# Tuning a minibinder against a Nitrosomonas DUF4375 protein

Our target was a DUF4375 domain-containing protein from Nitrosomonas: MDKKTLCSDWEFSEPSWTPHASNCGDSLIAFIAMSNTAQFFCGITQSAIADCFGTTDLPESAMDAYKAYAPRIHAVAVELIKKGDVHGSGYYLITSELARHYFL

Our starting point was this 79-residue minibinder: MKSADELVEIAVKKVERANGRKLSKKDIEFMKEAIEEIMRIGEGKSFSEIYNILAKKAKSSLEDMAIMSLAREYKKNQQ

Picture the target site as a patch of sheet bordered by loops. Its strands offered hydrophobic Ala30, Ile32 and Phe41, along with polar Gln39. One loop ran through Glu14 to His20, and another carried Ser89, Gly90 and Tyr91. The binder met this surface with helices 1, 3 and 4.

All structures and outcomes here were computed rather than measured, with each mutation's effect inferred from a predicted interface. Every variant was made from the best sequence so far, the working design, and compared with it.

## 1. Asp64Lys

We begin on binder helix 4, where Asp64 rested against target Thr18 and His20 and hydrogen-bonded to target Tyr91. Replacing it with lysine gave a predicted loss. The variant could not be placed reliably, so we can only suppose that a long, positive side chain suited this spot poorly.

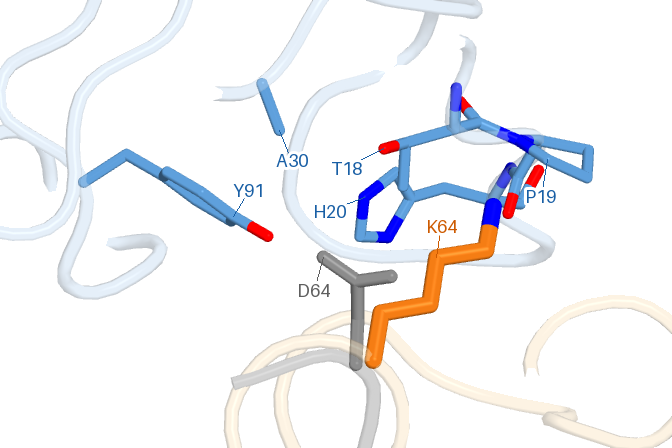
Asp64Lys laid onto the earlier pose, with the old side chain gray, the new one orange, and target residues including Thr18, His20 and Tyr91 blue. Only one of the repeated predictions is pictured each time, with dashes for its possible hydrogen bonds; only those that persist from model to model count as bonds in the text.

## 2. Met65Leu

Next door, binder Met65 lay against target Phe41, Gly90 and Tyr91. With leucine there, predicted affinity decreased. No trustworthy arrangement emerged, but since both residues are hydrophobic, shape is a plausible cause: branched leucine may not follow a surface that flexible methionine can.

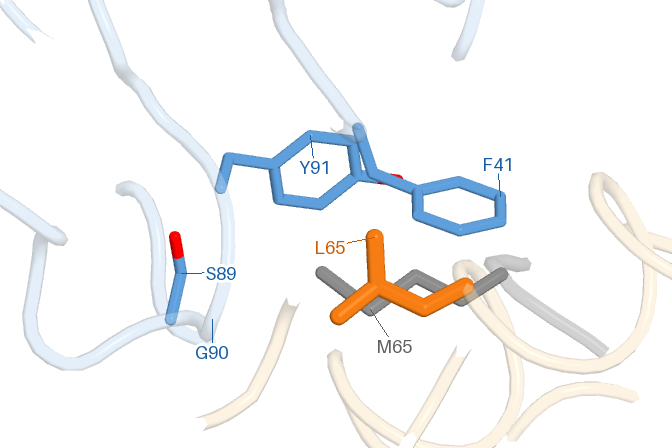
Met65Leu beside target Phe41, Gly90 and Tyr91.

## 3. Lys14Asn + Gly20Lys + Arg72Phe

In the binder, Lys14 on helix 1 leaned on target Gln39, loop residue Gly20 had no lasting partner, and Arg72 on helix 4 grazed target Ile32 and Gln39. The three mutations brought a large predicted gain, and this became the working design.

Phe72 settled against target Ser13, Ile32, Met34 and Gln39, Asn14 hydrogen-bonded to the backbone of that glutamine, and Lys20 brushed target Val86. Covering hydrophobic strand residues with a ring is an attractive explanation, although no mutation was tested alone.

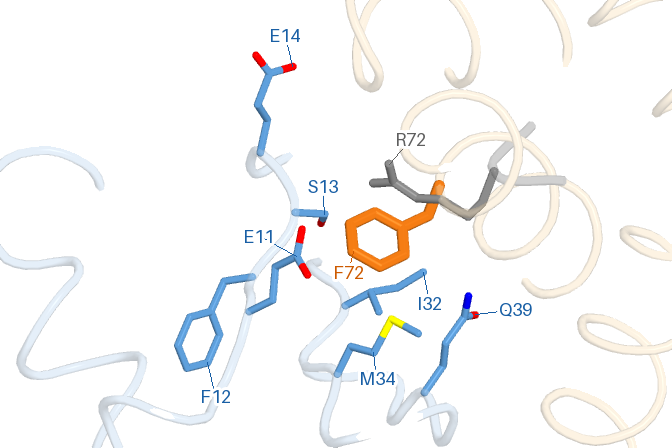
Arg72Phe among target Ser13, Ile32, Met34 and Gln39.

## 4. Lys20Arg

The binder's new Lys20 only just reached target Val86. Arginine was predicted to be tolerated, with no real change, so lysine stayed. The contact remained equally faint, as one might expect of a like-charged swap at the rim.

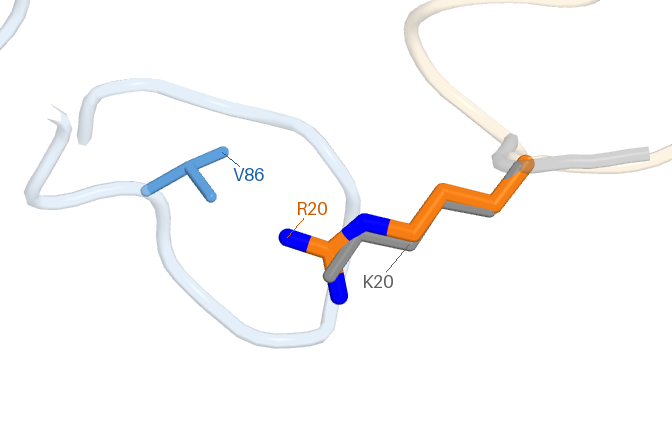
Lys20Arg near target Val86.

## 5. Arg17Met + Phe47Val + Asp64Gln

Binder Arg17 skimmed target Ala38 and Gln39, Phe47 on helix 3 covered target Ser13 and Glu14, and Asp64 now hydrogen-bonded to target Thr18 while touching His20. This variant came out far behind in the prediction.

All three replacements made slight contact at best, and binder Ser48 lost its hydrogen bonds to target Glu14. The hold on that loop probably loosened, though we cannot divide the blame.

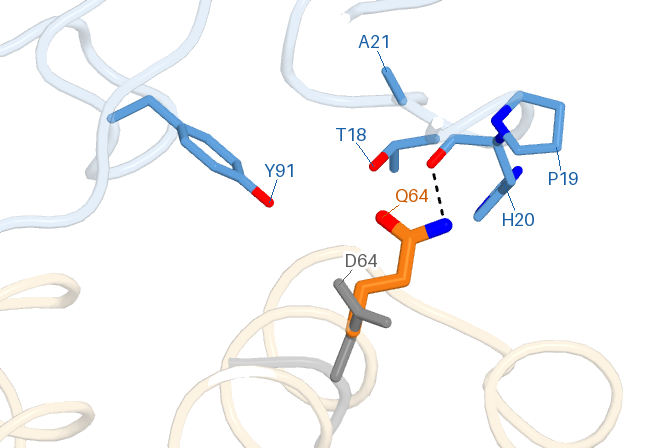
Asp64Gln beside target Thr18, His20 and Ala21.

## 6. Ser48Ala + Phe72Arg + Lys76Gln

Binder Ser48 hydrogen-bonded to target Glu14, Pro15 and Ser16. Phe72 covered the patch around target Ile32 and Met34, while Lys76 touched that methionine and formed a salt bridge with target Glu11. Predicted affinity fell sharply.

Ala48, lacking a hydroxyl, kept only its backbone bond to target Glu14. Arg72 still reached target Ile32 and Met34, but Gln76 held nothing steadily. The missing hydrogen bonds, ring and charge pair could each have mattered.

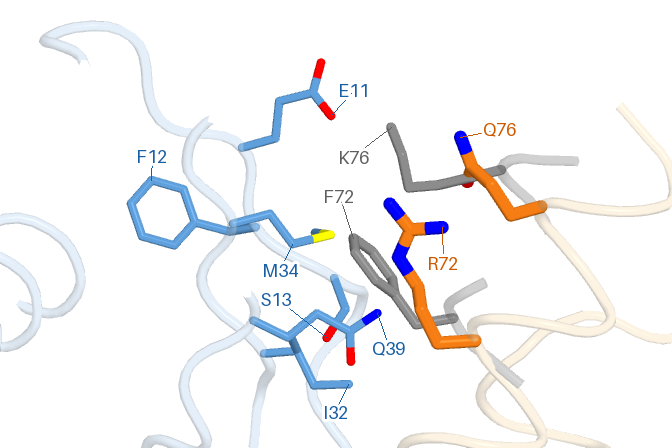
Phe72Arg and Lys76Gln with target Glu11, Ile32 and Met34.

## 7. Ala18Leu

On binder helix 1, the methyl group of Ala18 sat against target Phe41. The leucine variant was expected to be a much weaker binder. Its placement was too uncertain to read contacts from, but the helix may have approached the sheet too closely to take extra bulk comfortably.

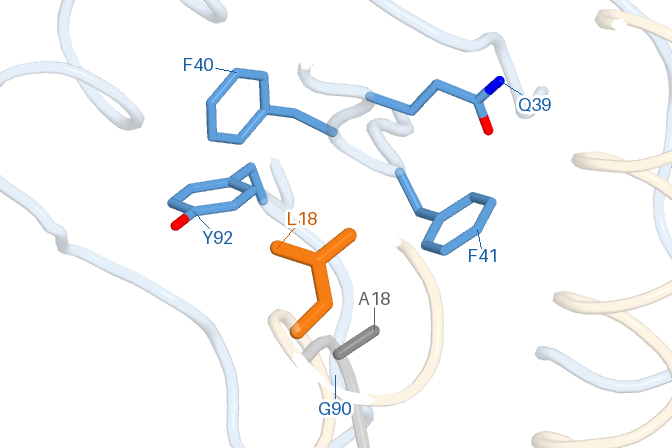
Ala18Leu near target Gln39, Phe41 and Gly90.

## 8. Phe47Tyr + Tyr51Trp

Now to two aromatics on binder helix 3. Phe47 lay over target Ser13 and Glu14, while Tyr51 touched target Ser16 and hydrogen-bonded to target Thr18. The pair of mutations was predicted to be advantageous, and both were carried forward.

Tyr47 hydrogen-bonded to target Ser16, and Trp51 to the backbone of target Trp17. Rings bearing a hydrogen-bond donor may suit this polar loop, though either mutation could account for the gain.

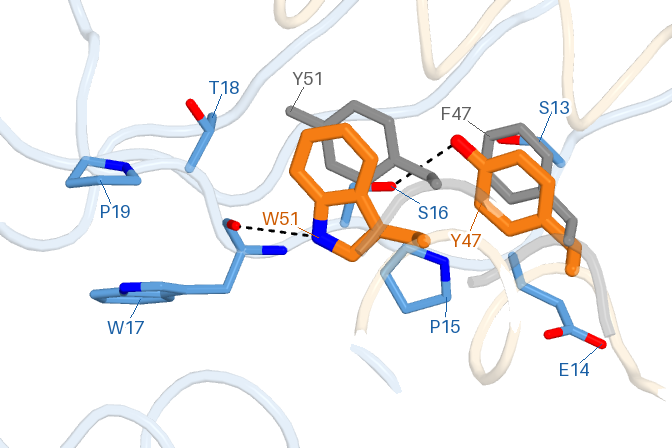
Phe47Tyr and Tyr51Trp along the target loop from Ser13 to Pro19.

## 9. Ala18Gly

Back at binder Ala18, glycine removed the methyl group that touched target Phe41. The result was a large predicted loss. Gly18 made no stable contact, and although binder Val15 now met the ring, that apparently did not compensate. Glycine also tends to destabilize helices. Together with the leucine result, this suggested a space sized for alanine.

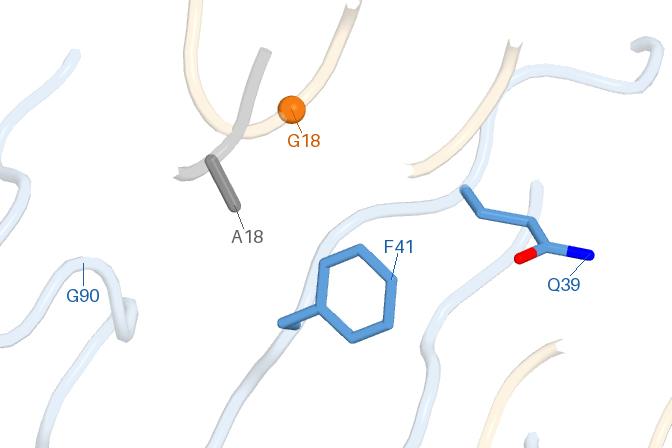
Ala18Gly near target Gln39, Phe41 and Gly90.

## 10. Glu73Leu

Glu73, on binder helix 4, hydrogen-bonded to target Gln39, something a leucine side chain cannot do. Predicted affinity increased, and Leu73 joined the working design.

Leucine rested against that glutamine instead, while binder Ile10 and Asn14 gained contacts around target Thr37 and Ala38. An exposed hydrogen bond competes with water and is often worth little, so nonpolar packing may have been the better bargain.

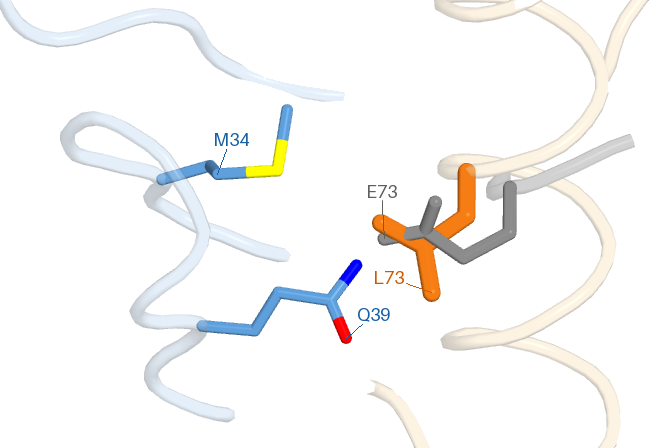
Glu73Leu beside target Met34 and Gln39.

## 11. Ala18Leu + Tyr47Thr + Asp64Arg

Binder Ala18 touched target Phe41, and Tyr47 covered target Ser13 and Glu14. Asp64 by now lay against target Pro19 and His20, hydrogen-bonding to the histidine. The combination was predicted to be severely damaging.

Thr47 and Arg64 both lost steady contact. Leu18 reached target Phe41, Gly90 and Tyr91, but recall how poorly it had fared alone: touching more residues need not mean fitting better.

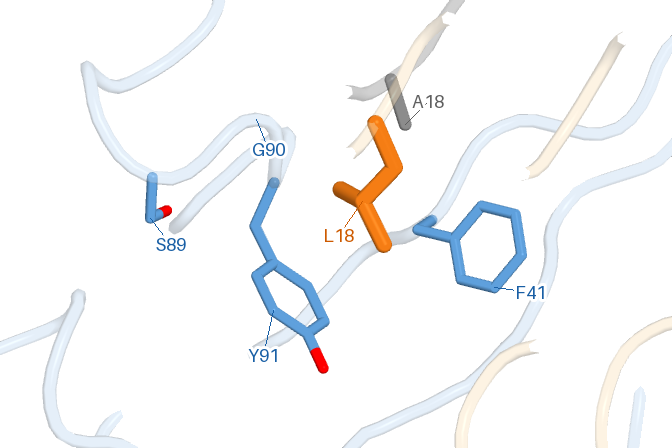
Ala18Leu with target Phe41, Gly90 and Tyr91.

## 12. Asp64Asn

Here binder Asp64, with its contacts to target Pro19 and His20, gave way to a neutral residue of similar size. The prediction came out about level, and aspartate was retained.

Asn64 merely grazed target Ala21, while binder Ser61 picked up hydrogen bonds to the backbone of target Ala21 and Ser22. Those may have compensated, and the negative charge itself seemed dispensable.

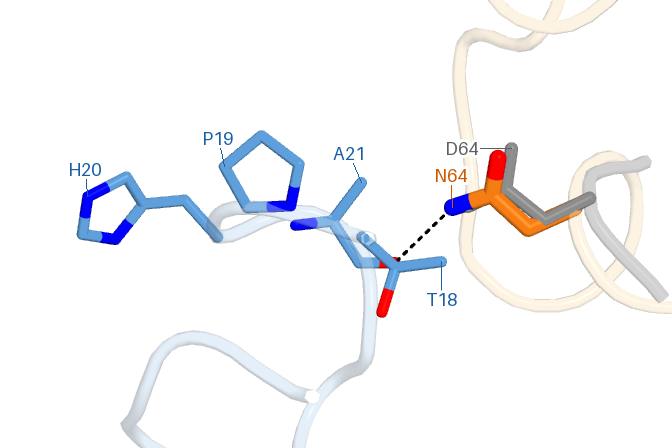
Asp64Asn beside target Pro19, His20 and Ala21.

## 13. Arg17Asn + Ala58Leu + Met65Tyr

Binder Arg17 and Ala58 made glancing contact with target Gln39 and His20, respectively, whereas Met65 nestled against target Phe41, Gly90 and Tyr91. Predicted affinity decreased steeply.

Neither Asn17 nor Leu58 engaged the target. Tyr65 hydrogen-bonded to the backbone of target Ser89 but left Gly90, and contacts were lost on binder helices 1 and 3. The bulky ring may have shifted the binder, though the other mutations remain suspects.

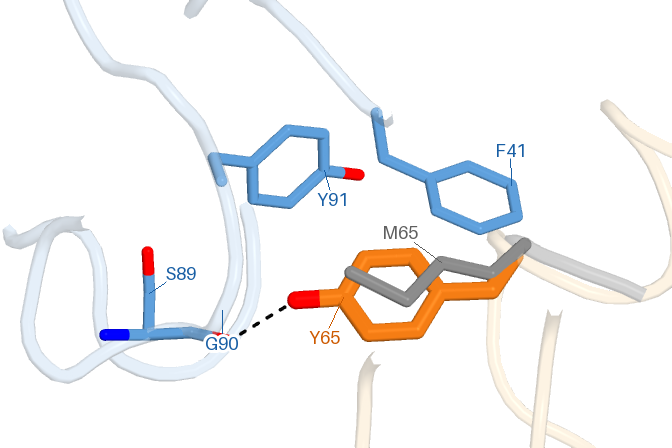
Met65Tyr with target Phe41, Ser89, Gly90 and Tyr91.

## 14. Lys59Ile

Lys59, in a binder loop, lightly brushed target His20. Isoleucine left predicted affinity essentially unchanged and was not adopted. It brushed the same histidine, so this side chain probably contributed little either way.

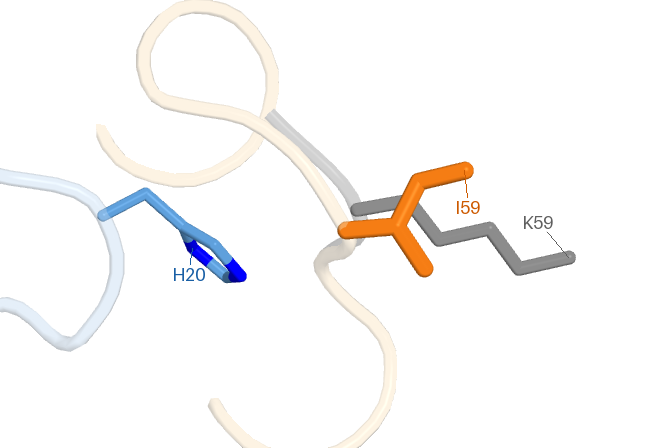
Lys59Ile near target His20.

## 15. Ser60Gln + Met65Val + Met68Tyr

The backbone of binder Ser60 hydrogen-bonded to target His20. Met65 linked target Phe41 with Gly90 and Tyr91, and Met68 spread across target Ala30, Phe31, Ile32 and Phe41. A much weaker binder was expected from these mutations.

Gln60 let go, Val65 kept only target Phe41, and Tyr68 only target Ile32. A short branch and a rigid ring probably fitted the hydrophobic centre less well than two methionines, although their effects were not separated.

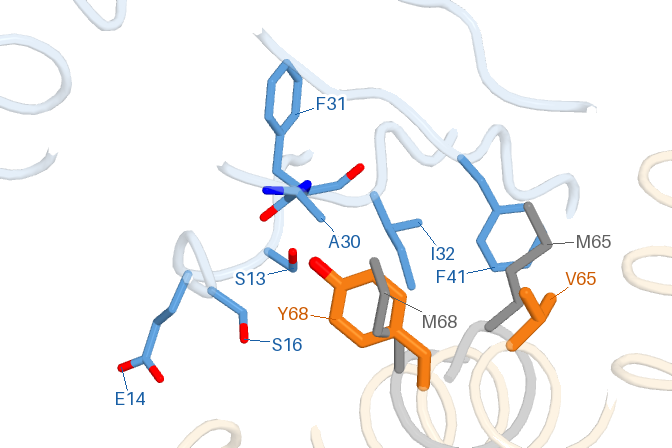
Met68Tyr and Met65Val with target Ala30, Phe31, Ile32 and Phe41.

## 16. Ser61Pro + Ser69Met + Leu73Glu

All three positions lay on binder helix 4. Ser61 skimmed target His20 and Tyr91, Ser69 touched target Phe41 and hydrogen-bonded to Gln39, and Leu73 leaned on the same glutamine. In the prediction, the variant fell far behind.

Pro61 met target Asn23, Met69 lay on target Ile32 and Phe41 without serine's hydrogen bonds, and Glu73 bonded to target Gln39 again. The helix 1 contacts that had arrived with Leu73 disappeared. Undoing that earlier gain likely explained part of the loss.

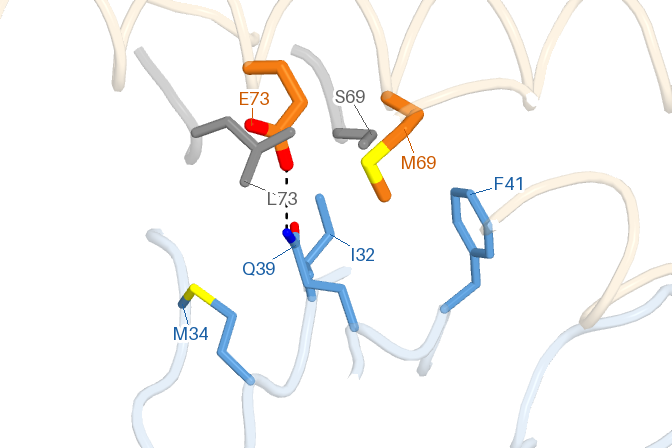
Ser69Met and Leu73Glu with target Ile32, Gln39 and Phe41.

## 17. Val15Ser + Asp64Asn + Met65Lys

Binder Val15 scarcely reached target Phe41, Asp64 engaged target Pro19 and His20, and Met65 sat against target Phe41, Gly90 and Tyr91. The predicted loss was large.

Ser15 and Asn64 had no lasting partners. Lys65 kept methionine's neighbours and hydrogen-bonded to the backbone of target Ser89, while binder Met68 left target Phe41. Since Asp64Asn alone was tolerated, suspicion falls on the other two mutations, perhaps especially on placing a charge in a hydrophobic patch.

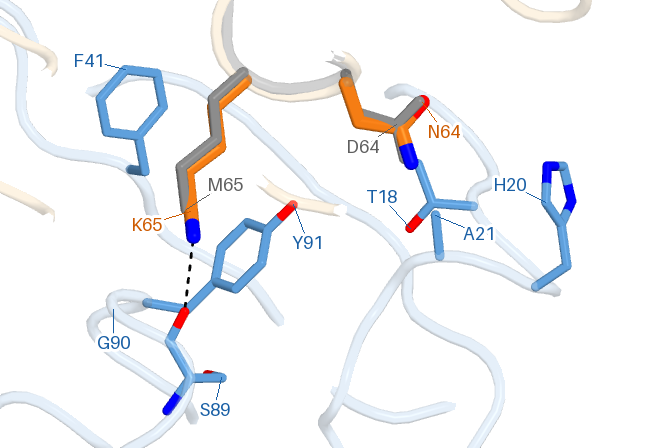
Met65Lys and Asp64Asn with target His20, Phe41, Ser89 and Tyr91.

## What this target wants from a binder

The best design was variant 10, far ahead of the start in the prediction. It carried Lys14Asn + Gly20Lys + Phe47Tyr + Tyr51Trp + Arg72Phe + Glu73Leu.

Here is its sequence: MKSADELVEIAVKNVERANKRKLSKKDIEFMKEAIEEIMRIGEGKSYSEIWNILAKKAKSSLEDMAIMSLAFLYKKNQQ

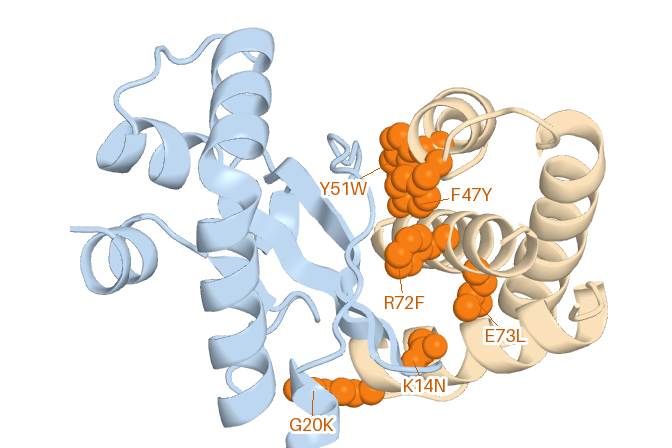
The final complex, with the target pale blue, the binder pale orange, and side chains that differ from the start as orange spheres.

So what should we take away? The predictions favored a largely hydrophobic face on binder helix 4: flexible Met65 and Met68 around target Phe41, aromatic Phe72 over target Ile32 and Met34, and Leu73 against target Gln39. On helix 1, they favored alanine at position 18 over both a larger and a smaller residue.

Polar contacts surrounded that centre, though their support came from grouped mutations. Binder Asn14 and Ser69 hydrogen-bonded to target Gln39, Ser48 bonded to target Glu14, and Lys76 paired with target Glu11. The rings of binder Tyr47 and Trp51 lined the target loop from Ser13 to Pro19.

Binder position 64 accepted aspartate or asparagine, and peripheral positions 20 and 59 tolerated the swaps tried. The predictions argued against lysine at 64, leucine at 65, resizing position 18, and combinations that replaced the central methionines or stripped contacts from the target's loops.